The target is an antibiotic biosynthesis monooxygenase from Alphaproteobacteria.

Target sequence: MYGLIGKITAVAGKSDELASILVEGTKNMPGCVSYTIAKCTEESDLLWITEVWLDKSNHEASLQLPAVQAAIGKGRPLIAGMERVATTNPVE

Starting nanobody, numbered sequentially rather than by an antibody scheme: EVQLVESGGGVVQPGGSLRLSCAASGSVTSDNQMYWYRQAAGIERELIATIFDDGGTRYVDSVKGRFTISRDNSENTMYLQMNSLRAEDTGLYYCAALVIDRSDFAFYWGQGTLVTVSS

Predicted complex (target, then binder):
Amino acid sequence: MYGLIGKITAVAGKSDELASILVEGTKNMPGCVSYTIAKCTEESDLLWITEVWLDKSNHEASLQLPAVQAAIGKGRPLIAGMERVATTNPVE
Amino acid sequence: EVQLVESGGGVVQPGGSLRLSCAASGSVTSDNQMYWYRQAAGIERELIATIFDDGGTRYVDSVKGRFTISRDNSENTMYLQMNSLRAEDTGLYYCAALVIDRSDFAFYWGQGTLVTVSS
Repeated sequence: MYGLIGKITAVAGKSDELASILVEGTKNMPGCVSYTIAKCTEESDLLWITEVWLDKSNHEASLQLPAVQAAIGKGRPLIAGMERVATTNPVE
Repeated sequence: EVQLVESGGGVVQPGGSLRLSCAASGSVTSDNQMYWYRQAAGIERELIATIFDDGGTRYVDSVKGRFTISRDNSENTMYLQMNSLRAEDTGLYYCAALVIDRSDFAFYWGQGTLVTVSS
């Protein structure tokens, strides 16, 4: 399995709107085992994203899904920063 | 791979002006949302200006009316015109781009250019 841990900083005051866009765009992705979008409790406008995929190719293919493309288009103006914190091999 | 190189930083007196440049590889300025950040000593990077792929702009309140973000797509270069500079504008200035490619969705940073506002 292929894991990703990242964070996205929203434009000030836009984290709820950005989170909603991301939740809608990441439903029903082929080969996605889990996809968690979480608001940071200590930093406003910071979202943590934790992903588990069957393999890396499923993650790469997801960027071409119509729903993901739509979420990228709507969400991009609300993004003020992004960082891939780690890639992982989930044990379970 | 995206490369961003800032230039135009220097020492200037309060009330002065500087124009920063961000030279980008490829067609990055025409295809992507781009940003200026600054970082004062001991402080986290602060987003200060955004230029959207449609040419719209957004500024934080502390620079609104003094700073202007722009781009020249024929030169693949983004600019920050900084007027009425204050001591609190001192810091490293970074350009950044949010780039979408086929297998990734990534945020790229330049190396920074130093702006010092002092008498």

Binding has not been measured, and every structure and outcome described here is a computational prediction.

## Design 1: Asp53Gly

If the binder undergoes Asp53Gly, its complex is predicted to form about as readily, so the starting design remains the incumbent. Asp53, in CDR2, forms a salt bridge with target Arg76, whereas glycine makes no lasting contact. Elsewhere, binder Asp104 loses its salt bridge to target Arg84, and binder Arg102 gains packing against target Gln64. Neither bridge appears essential.

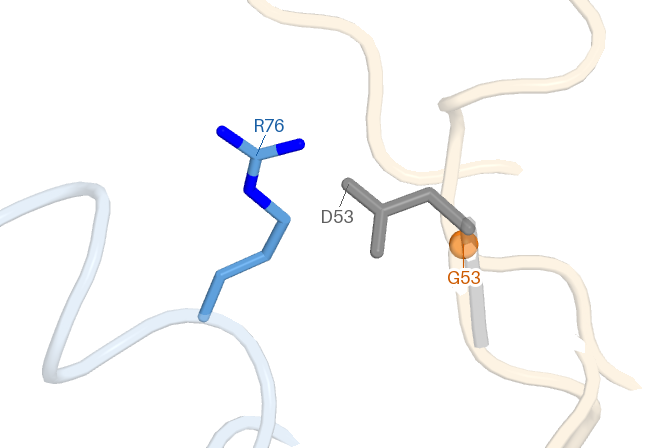
Asp53Gly beside target Arg76, with the old side chain in gray, the new one in orange and target residues in blue. These views use one predicted model apiece and draw its polar contacts as dashes; the description keeps to bonds found in a majority of the models.

## Design 2: Leu98Val/Ser103Thr

Predicted binding after Leu98Val/Ser103Thr is far weaker, and the incumbent stands. In its CDR3, Leu98 lies against target Arg76, Ile79 and Met82, and Ser103 against target Glu60. The variant cannot be placed reliably on the target. Valine may be too short to fill the space leucine occupies, but its effect cannot be separated from that of the threonine.

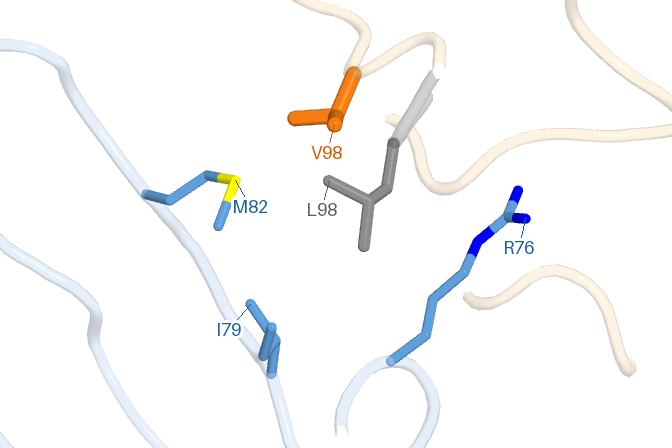
Leu98Val with target Arg76, Ile79 and Met82.

## Design 3: Asp101Val/Ala106Val

Given Asp101Val/Ala106Val, the model expects greatly diminished binding, and neither change is kept. Both CDR3 residues are peripheral, Asp101 grazing target Leu63 and Ala106 grazing target Met82, yet the variant has no well-defined binding mode. Such slight contacts do not explain so large a loss.

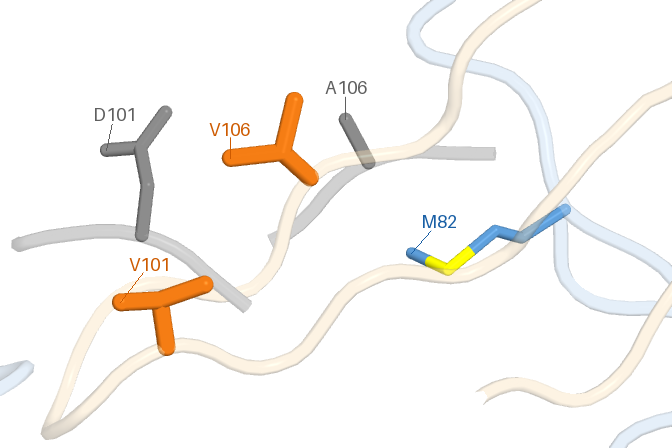
Asp101Val/Ala106Val with target Met82.

## Design 4: Phe107Leu

The modelled interface for Phe107Leu is worse than that of the incumbent, which is retained. Phe107, in CDR3, covers target Ala80, Gly81 and Met82, while leucine only brushes the last two. The backbone hydrogen bond from binder Arg102 to target Gln64 also disappears. Glycine leaves a flat patch on the target strand, which probably suits an aromatic ring better than a branched side chain.

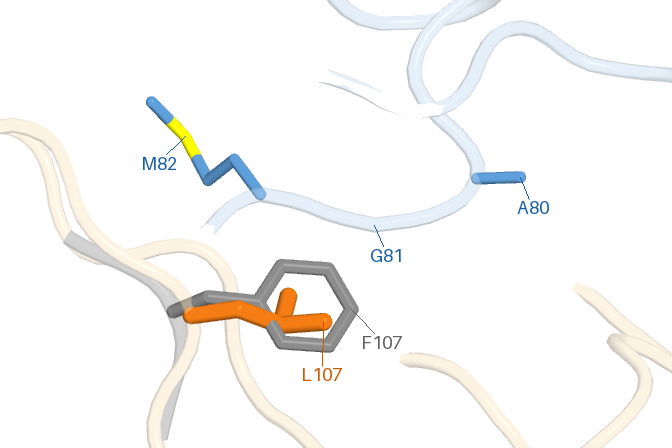
Phe107Leu over target Ala80, Gly81 and Met82.

## Design 5: Asp53His/Asp101Thr

With Asp53His/Asp101Thr, the complex is predicted to form more readily, and this design becomes the incumbent. In CDR2, His53 packs against target Arg76 in place of the former salt bridge. In CDR3, Thr101 lightly touches target Leu63, as the aspartate does, and also Gln64. An imidazole ring can lie favorably along an arginine, and removing two carboxylates may reduce the cost of shedding water, but neither change can be credited alone.

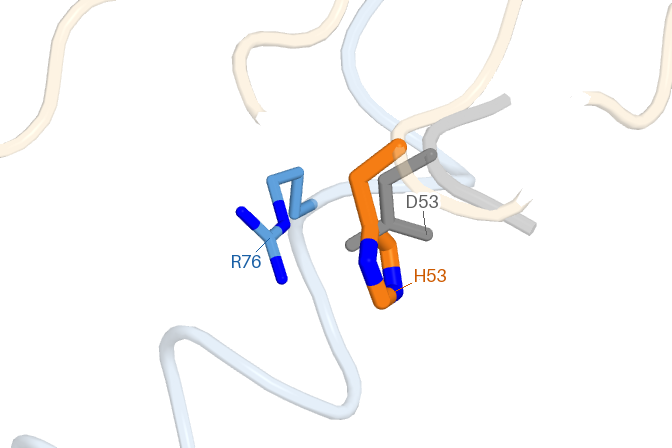
Asp53His next to target Arg76.

## Design 6: Tyr35Ala/Ile100Leu

Binding after Tyr35Ala/Ile100Leu is computed to be much weaker, so the pair is discarded. In the incumbent, Tyr35 of CDR1 hydrogen-bonds to the backbone of target Ile79 and rests on Ala80, while Ile100 of CDR3 contacts target Ile72 and Arg76. No dependable complex emerges for the variant. Removing the tyrosine ring and hydroxyl is chemically the more drastic change, although this design alone cannot apportion the loss.

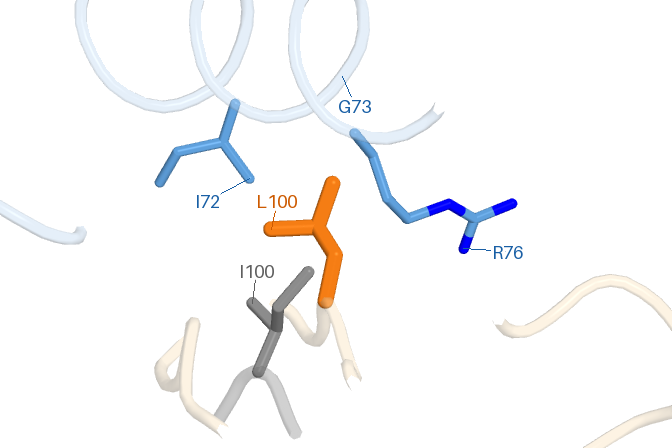
Ile100Leu with target Ile72, Gly73 and Arg76.

## Design 7: Leu98Tyr

Given Leu98Tyr, expected binding is sharply diminished, and leucine stays. Binder Leu98 fits among target Arg76, Ile79 and Met82, whereas the tyrosine variant finds no convincing position on the target. This largely nonpolar site plausibly lacks room for a long, rigid ring with a polar tip.

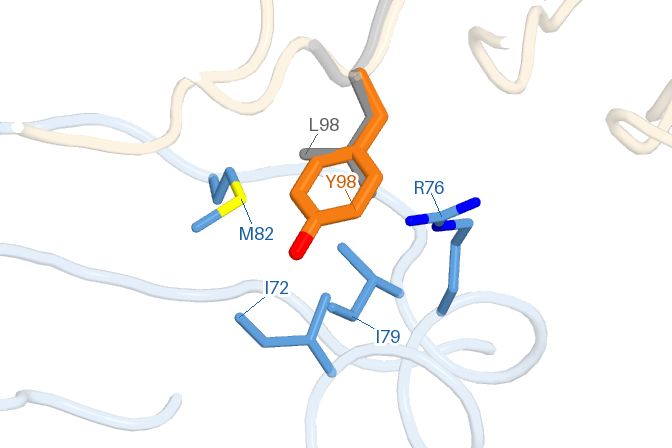
Leu98Tyr among target Ile72, Arg76, Ile79 and Met82.

## Design 8: Gln33Pro

The interface for Gln33Pro is predicted to be far worse than the incumbent's, and the change is dropped. Gln33, in CDR1, hydrogen-bonds to the backbone of target Arg76 and Ile79 and also lies against Arg76. With proline, the binder's placement becomes uncertain. Proline has no side-chain amide to make these bonds, and its constrained backbone may additionally distort the loop.

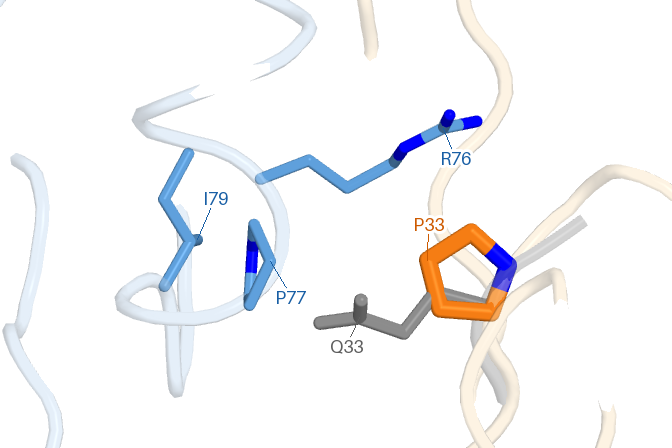
Gln33Pro, superimposed on the incumbent's pose, with target Arg76, Pro77 and Ile79.

## Design 9: Arg102Leu

If the binder takes Arg102Leu, its complex is expected to form much less readily, so arginine is retained. This CDR3 residue packs against target Gln64 and hydrogen-bonds to it through its own backbone. The variant yields no trustworthy bound structure. Because leucine could in principle keep a backbone bond, the loss may reflect a poor match between a nonpolar side chain and polar surroundings.

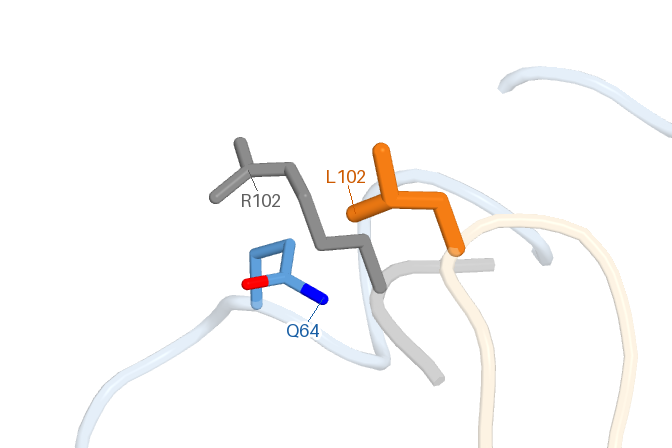
Arg102Leu beside target Gln64.

## Design 10: Leu98Trp/Ile100Asp

Modelled binding after Leu98Trp/Ile100Asp is far weaker, leaving the incumbent in place. Together, binder Leu98 and Ile100 cover target Ile72, Arg76, Ile79 and Met82, and the model cannot settle on a complex once they are replaced. Tryptophan probably crowds the site, while aspartate brings a charge toward nonpolar Ile72. Either could account for the result.

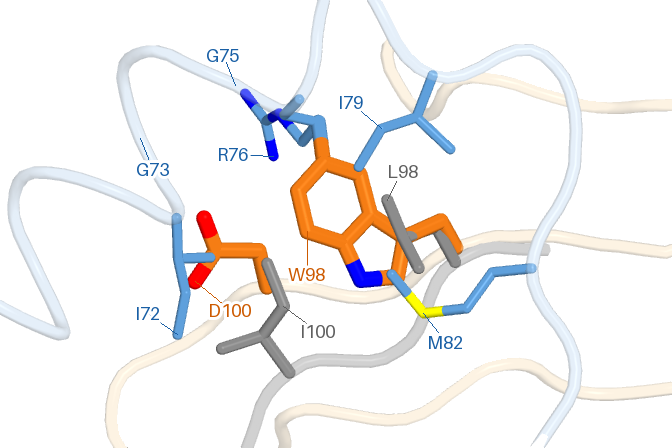
Leu98Trp/Ile100Asp amid target residues including Ile72, Arg76, Ile79 and Met82.

## Design 11: Phe107Val

Given Phe107Val, the model expects severely diminished binding, and phenylalanine stays. Of the ring's contacts with target Ala80, Gly81 and Met82, valine keeps only the last. Binder Tyr35 and Tyr37 lose their hydrogen bonds to the target backbone, and binder Leu98 parts from target Arg76. New contacts, from binder Tyr35 to target Gly81 and from binder Thr50 to target Ala80, do not compensate. The ring therefore seems to hold its neighbors in register along the strand.

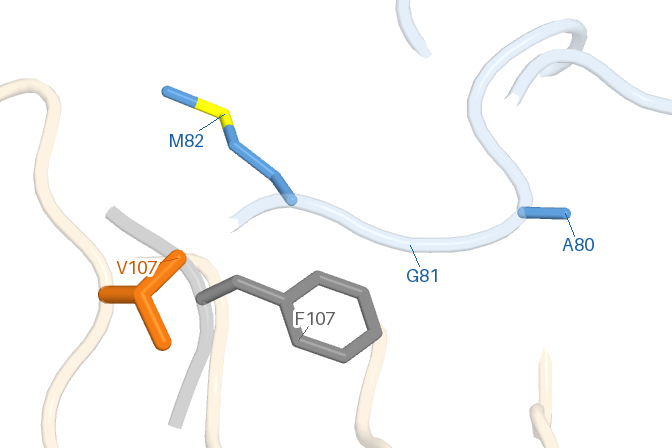
Phe107Val over target Ala80, Gly81 and Met82.

## Design 12: Phe105Pro

The computed interface for Phe105Pro is much worse than that of the incumbent, which stands. Phe105, in CDR3, meets target Ile72, Ile79 and Met82, whereas proline meets Leu63 and Met82. Binder Leu98 again loses contact with target Arg76. Proline restricts the backbone and removes its amide hydrogen, so an altered loop shape may matter more here than the missing ring.

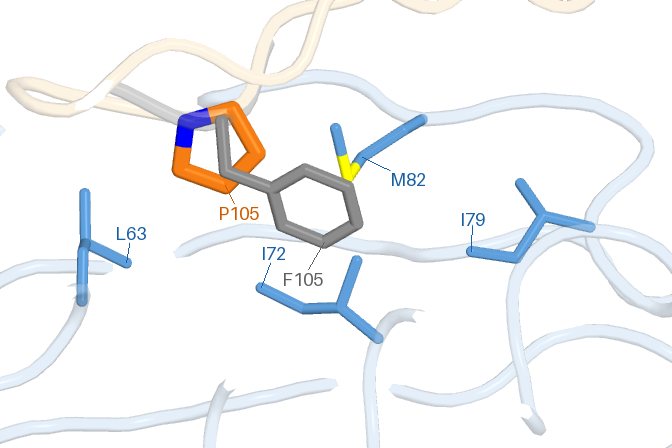
Phe105Pro with target Leu63, Ile72, Ile79 and Met82.

## Design 13: Ile100Leu

With Ile100Leu alone, the complex is predicted to form more readily, and the change joins His53 and Thr101 in a new incumbent. The side chain keeps its contact with target Ile72 and exchanges Arg76 for Leu63. Moving the branch one carbon outward preserves size and hydrophobicity, and may fit these helical residues better. The result also points to Tyr35Ala as the likely source of the loss in design 6.

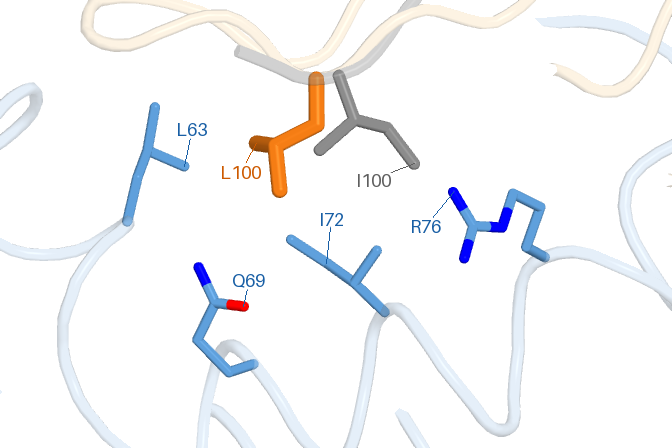
Ile100Leu with target Leu63, Gln69, Ile72 and Arg76.

## Design 14: Phe105Ile/Phe107Leu

Binding after Phe105Ile/Phe107Leu is predicted to be far weaker, and the pair is not kept. In the incumbent, Phe105 reaches target Ile72 and Ile79, Phe107 reaches target Ala80 and Gly81, and both touch Met82. Their replacements contact only Met82. Phe107Leu is already unfavorable in design 4 and probably contributes, but the share of Phe105Ile cannot be read from this pair.

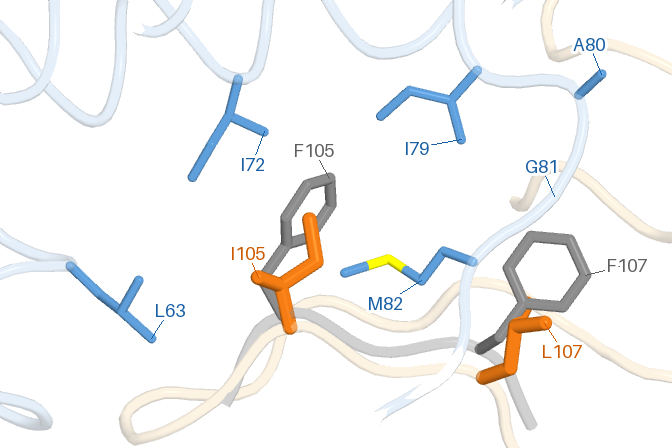
Phe105Ile/Phe107Leu with target Leu63, Ile72 and Ile79 through Met82.

## Design 15: Gln33Leu

Given Gln33Leu, expected binding is greatly diminished, so glutamine remains. Leucine is similar in size but cannot reproduce the hydrogen bonds to the backbone of target Arg76 and Ile79, and the variant has no reliable docked arrangement. Since leucine lacks proline's backbone constraint, the missing amide is the simplest explanation common to both.

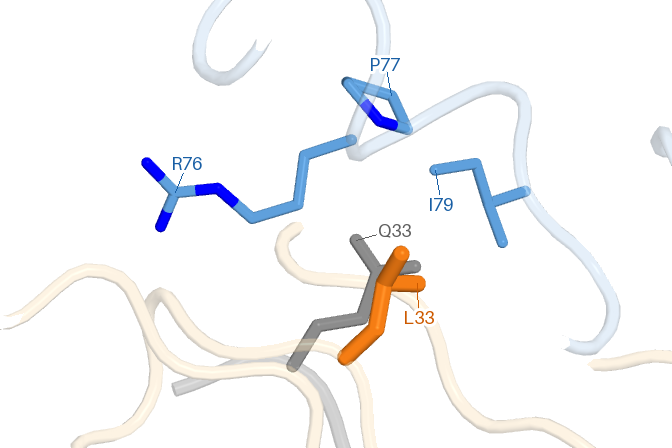
Gln33Leu near target Arg76, Pro77 and Ile79.

## Design 16: Phe105Ile

The predicted interface for Phe105Ile is better than the incumbent's, and the change is carried forward. Isoleucine gives up the ring's contacts with target Ile72 and Ile79 and retains Met82, while binder Arg58, in CDR2, gains a hydrogen bond to the backbone of target Pro77. The local contacts do not explain the gain, though a smaller nonpolar residue may let the binder settle differently. The loss in design 14 thus appears to depend on Phe107Leu.

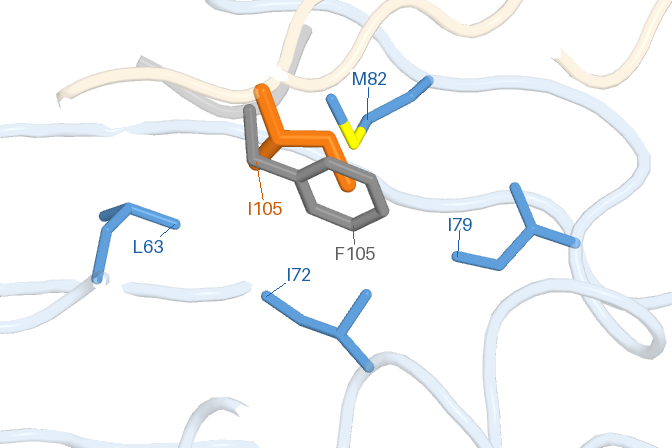
Phe105Ile with target Leu63, Ile72, Ile79 and Met82.

## Design 17: Leu100Tyr/Ile105Trp

If the binder undergoes Leu100Tyr/Ile105Trp, its complex is expected to form far less readily, and the incumbent is retained. Tyr100 contacts target Ile72 as leucine does, and Trp105 extends beyond target Met82 to Ile72 and Ile79. In CDR1, however, Gln33 loses its packing on target Arg76 and its bond to Ile79, and binder Tyr35 leaves target Ala80. The added bulk in CDR3 may lever CDR1 away from the surface.

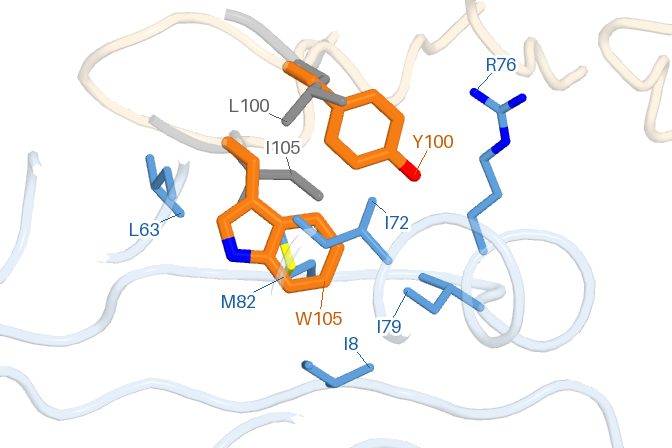
Leu100Tyr/Ile105Trp with target Ile8, Leu63, Ile72, Arg76, Ile79 and Met82.

## Design 18: Phe52Val

Computed binding after Phe52Val is much weaker, and the change is discarded. Phe52, in CDR2, rests on target Pro77, while valine makes no persistent contact with the target. Aromatic faces pair well with proline rings, and valine is probably too short to reach this one.

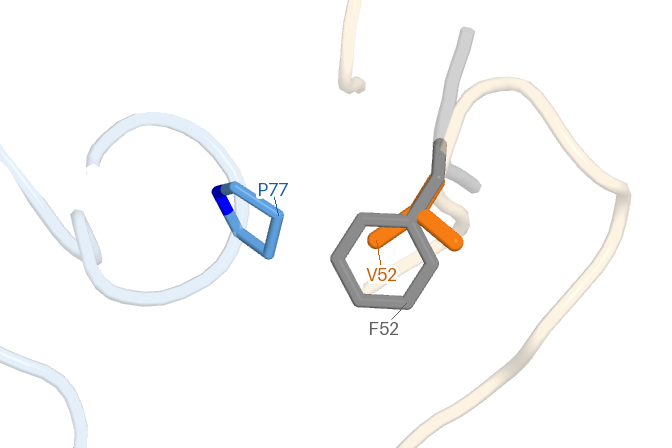
Phe52Val beside target Pro77.

## Design 19: Gln33Met

Given Gln33Met, the model expects strongly diminished binding, and the incumbent is unchanged. Methionine approximates glutamine's length and flexibility but cannot replace its hydrogen bonds to the backbone of target Arg76 and Ile79. As with proline and leucine, no credible complex results, which suggests that the position depends on the amide itself.

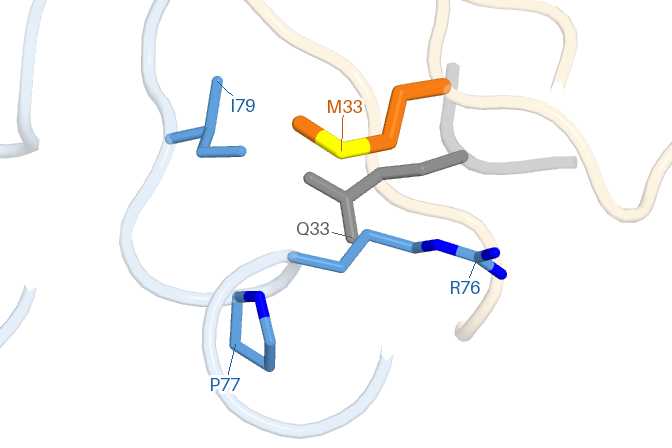
Gln33Met near target Arg76, Pro77 and Ile79.

## What the predictions favor

The best design overall is design 16, which carries Asp53His/Ile100Leu/Asp101Thr/Phe105Ile. Its interface is modelled with confidence, and it is predicted to bind far better than the starting nanobody.

Final sequence: EVQLVESGGGVVQPGGSLRLSCAASGSVTSDNQMYWYRQAAGIERELIATIFHDGGTRYVDSVKGRFTISRDNSENTMYLQMNSLRAEDTGLYYCAALVLTRSDIAFYWGQGTLVTVSS

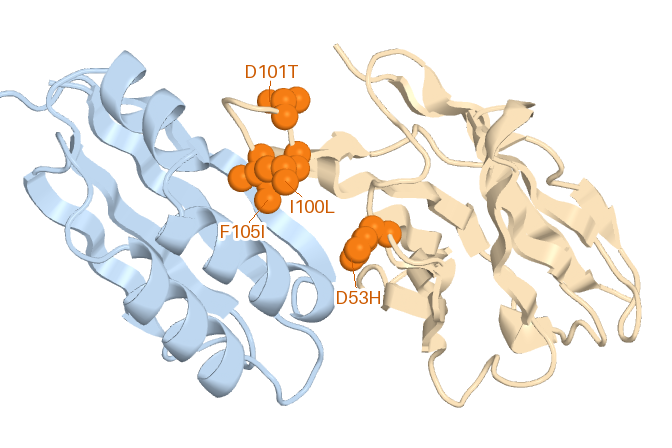
The final complex, with the target in pale blue, the binder in pale orange and the side chains that differ from the start as orange spheres.

The predictions favor a binder that grips the target from Arg76 to Met82 through hydrogen bonds to its backbone and closely fitted packing. The amide of binder Gln33 and the hydroxyls of Tyr35 and framework Tyr37 supply such bonds, supplemented by Arg58. Aromatic rings are preferred at binder position 52, against target Pro77, and at 107, across the strand around target Gly81.

In CDR3, medium-sized aliphatic residues fare best: leucine at 98 among target Arg76, Ile79 and Met82, leucine at 100 against target Ile72, and isoleucine at 105 against target Met82. A salt bridge to target Arg76 appears dispensable, and histidine at binder position 53 is favored together with threonine at 101.

The changes the predictions advise against are nonpolar replacements for binder Gln33 or Arg102, smaller aliphatic residues at 52 or 107, proline at 105, and probably loss of the tyrosine at 35. Larger rings at 98, 100 and 105 also fare poorly in the combinations tried, even where they add local contacts.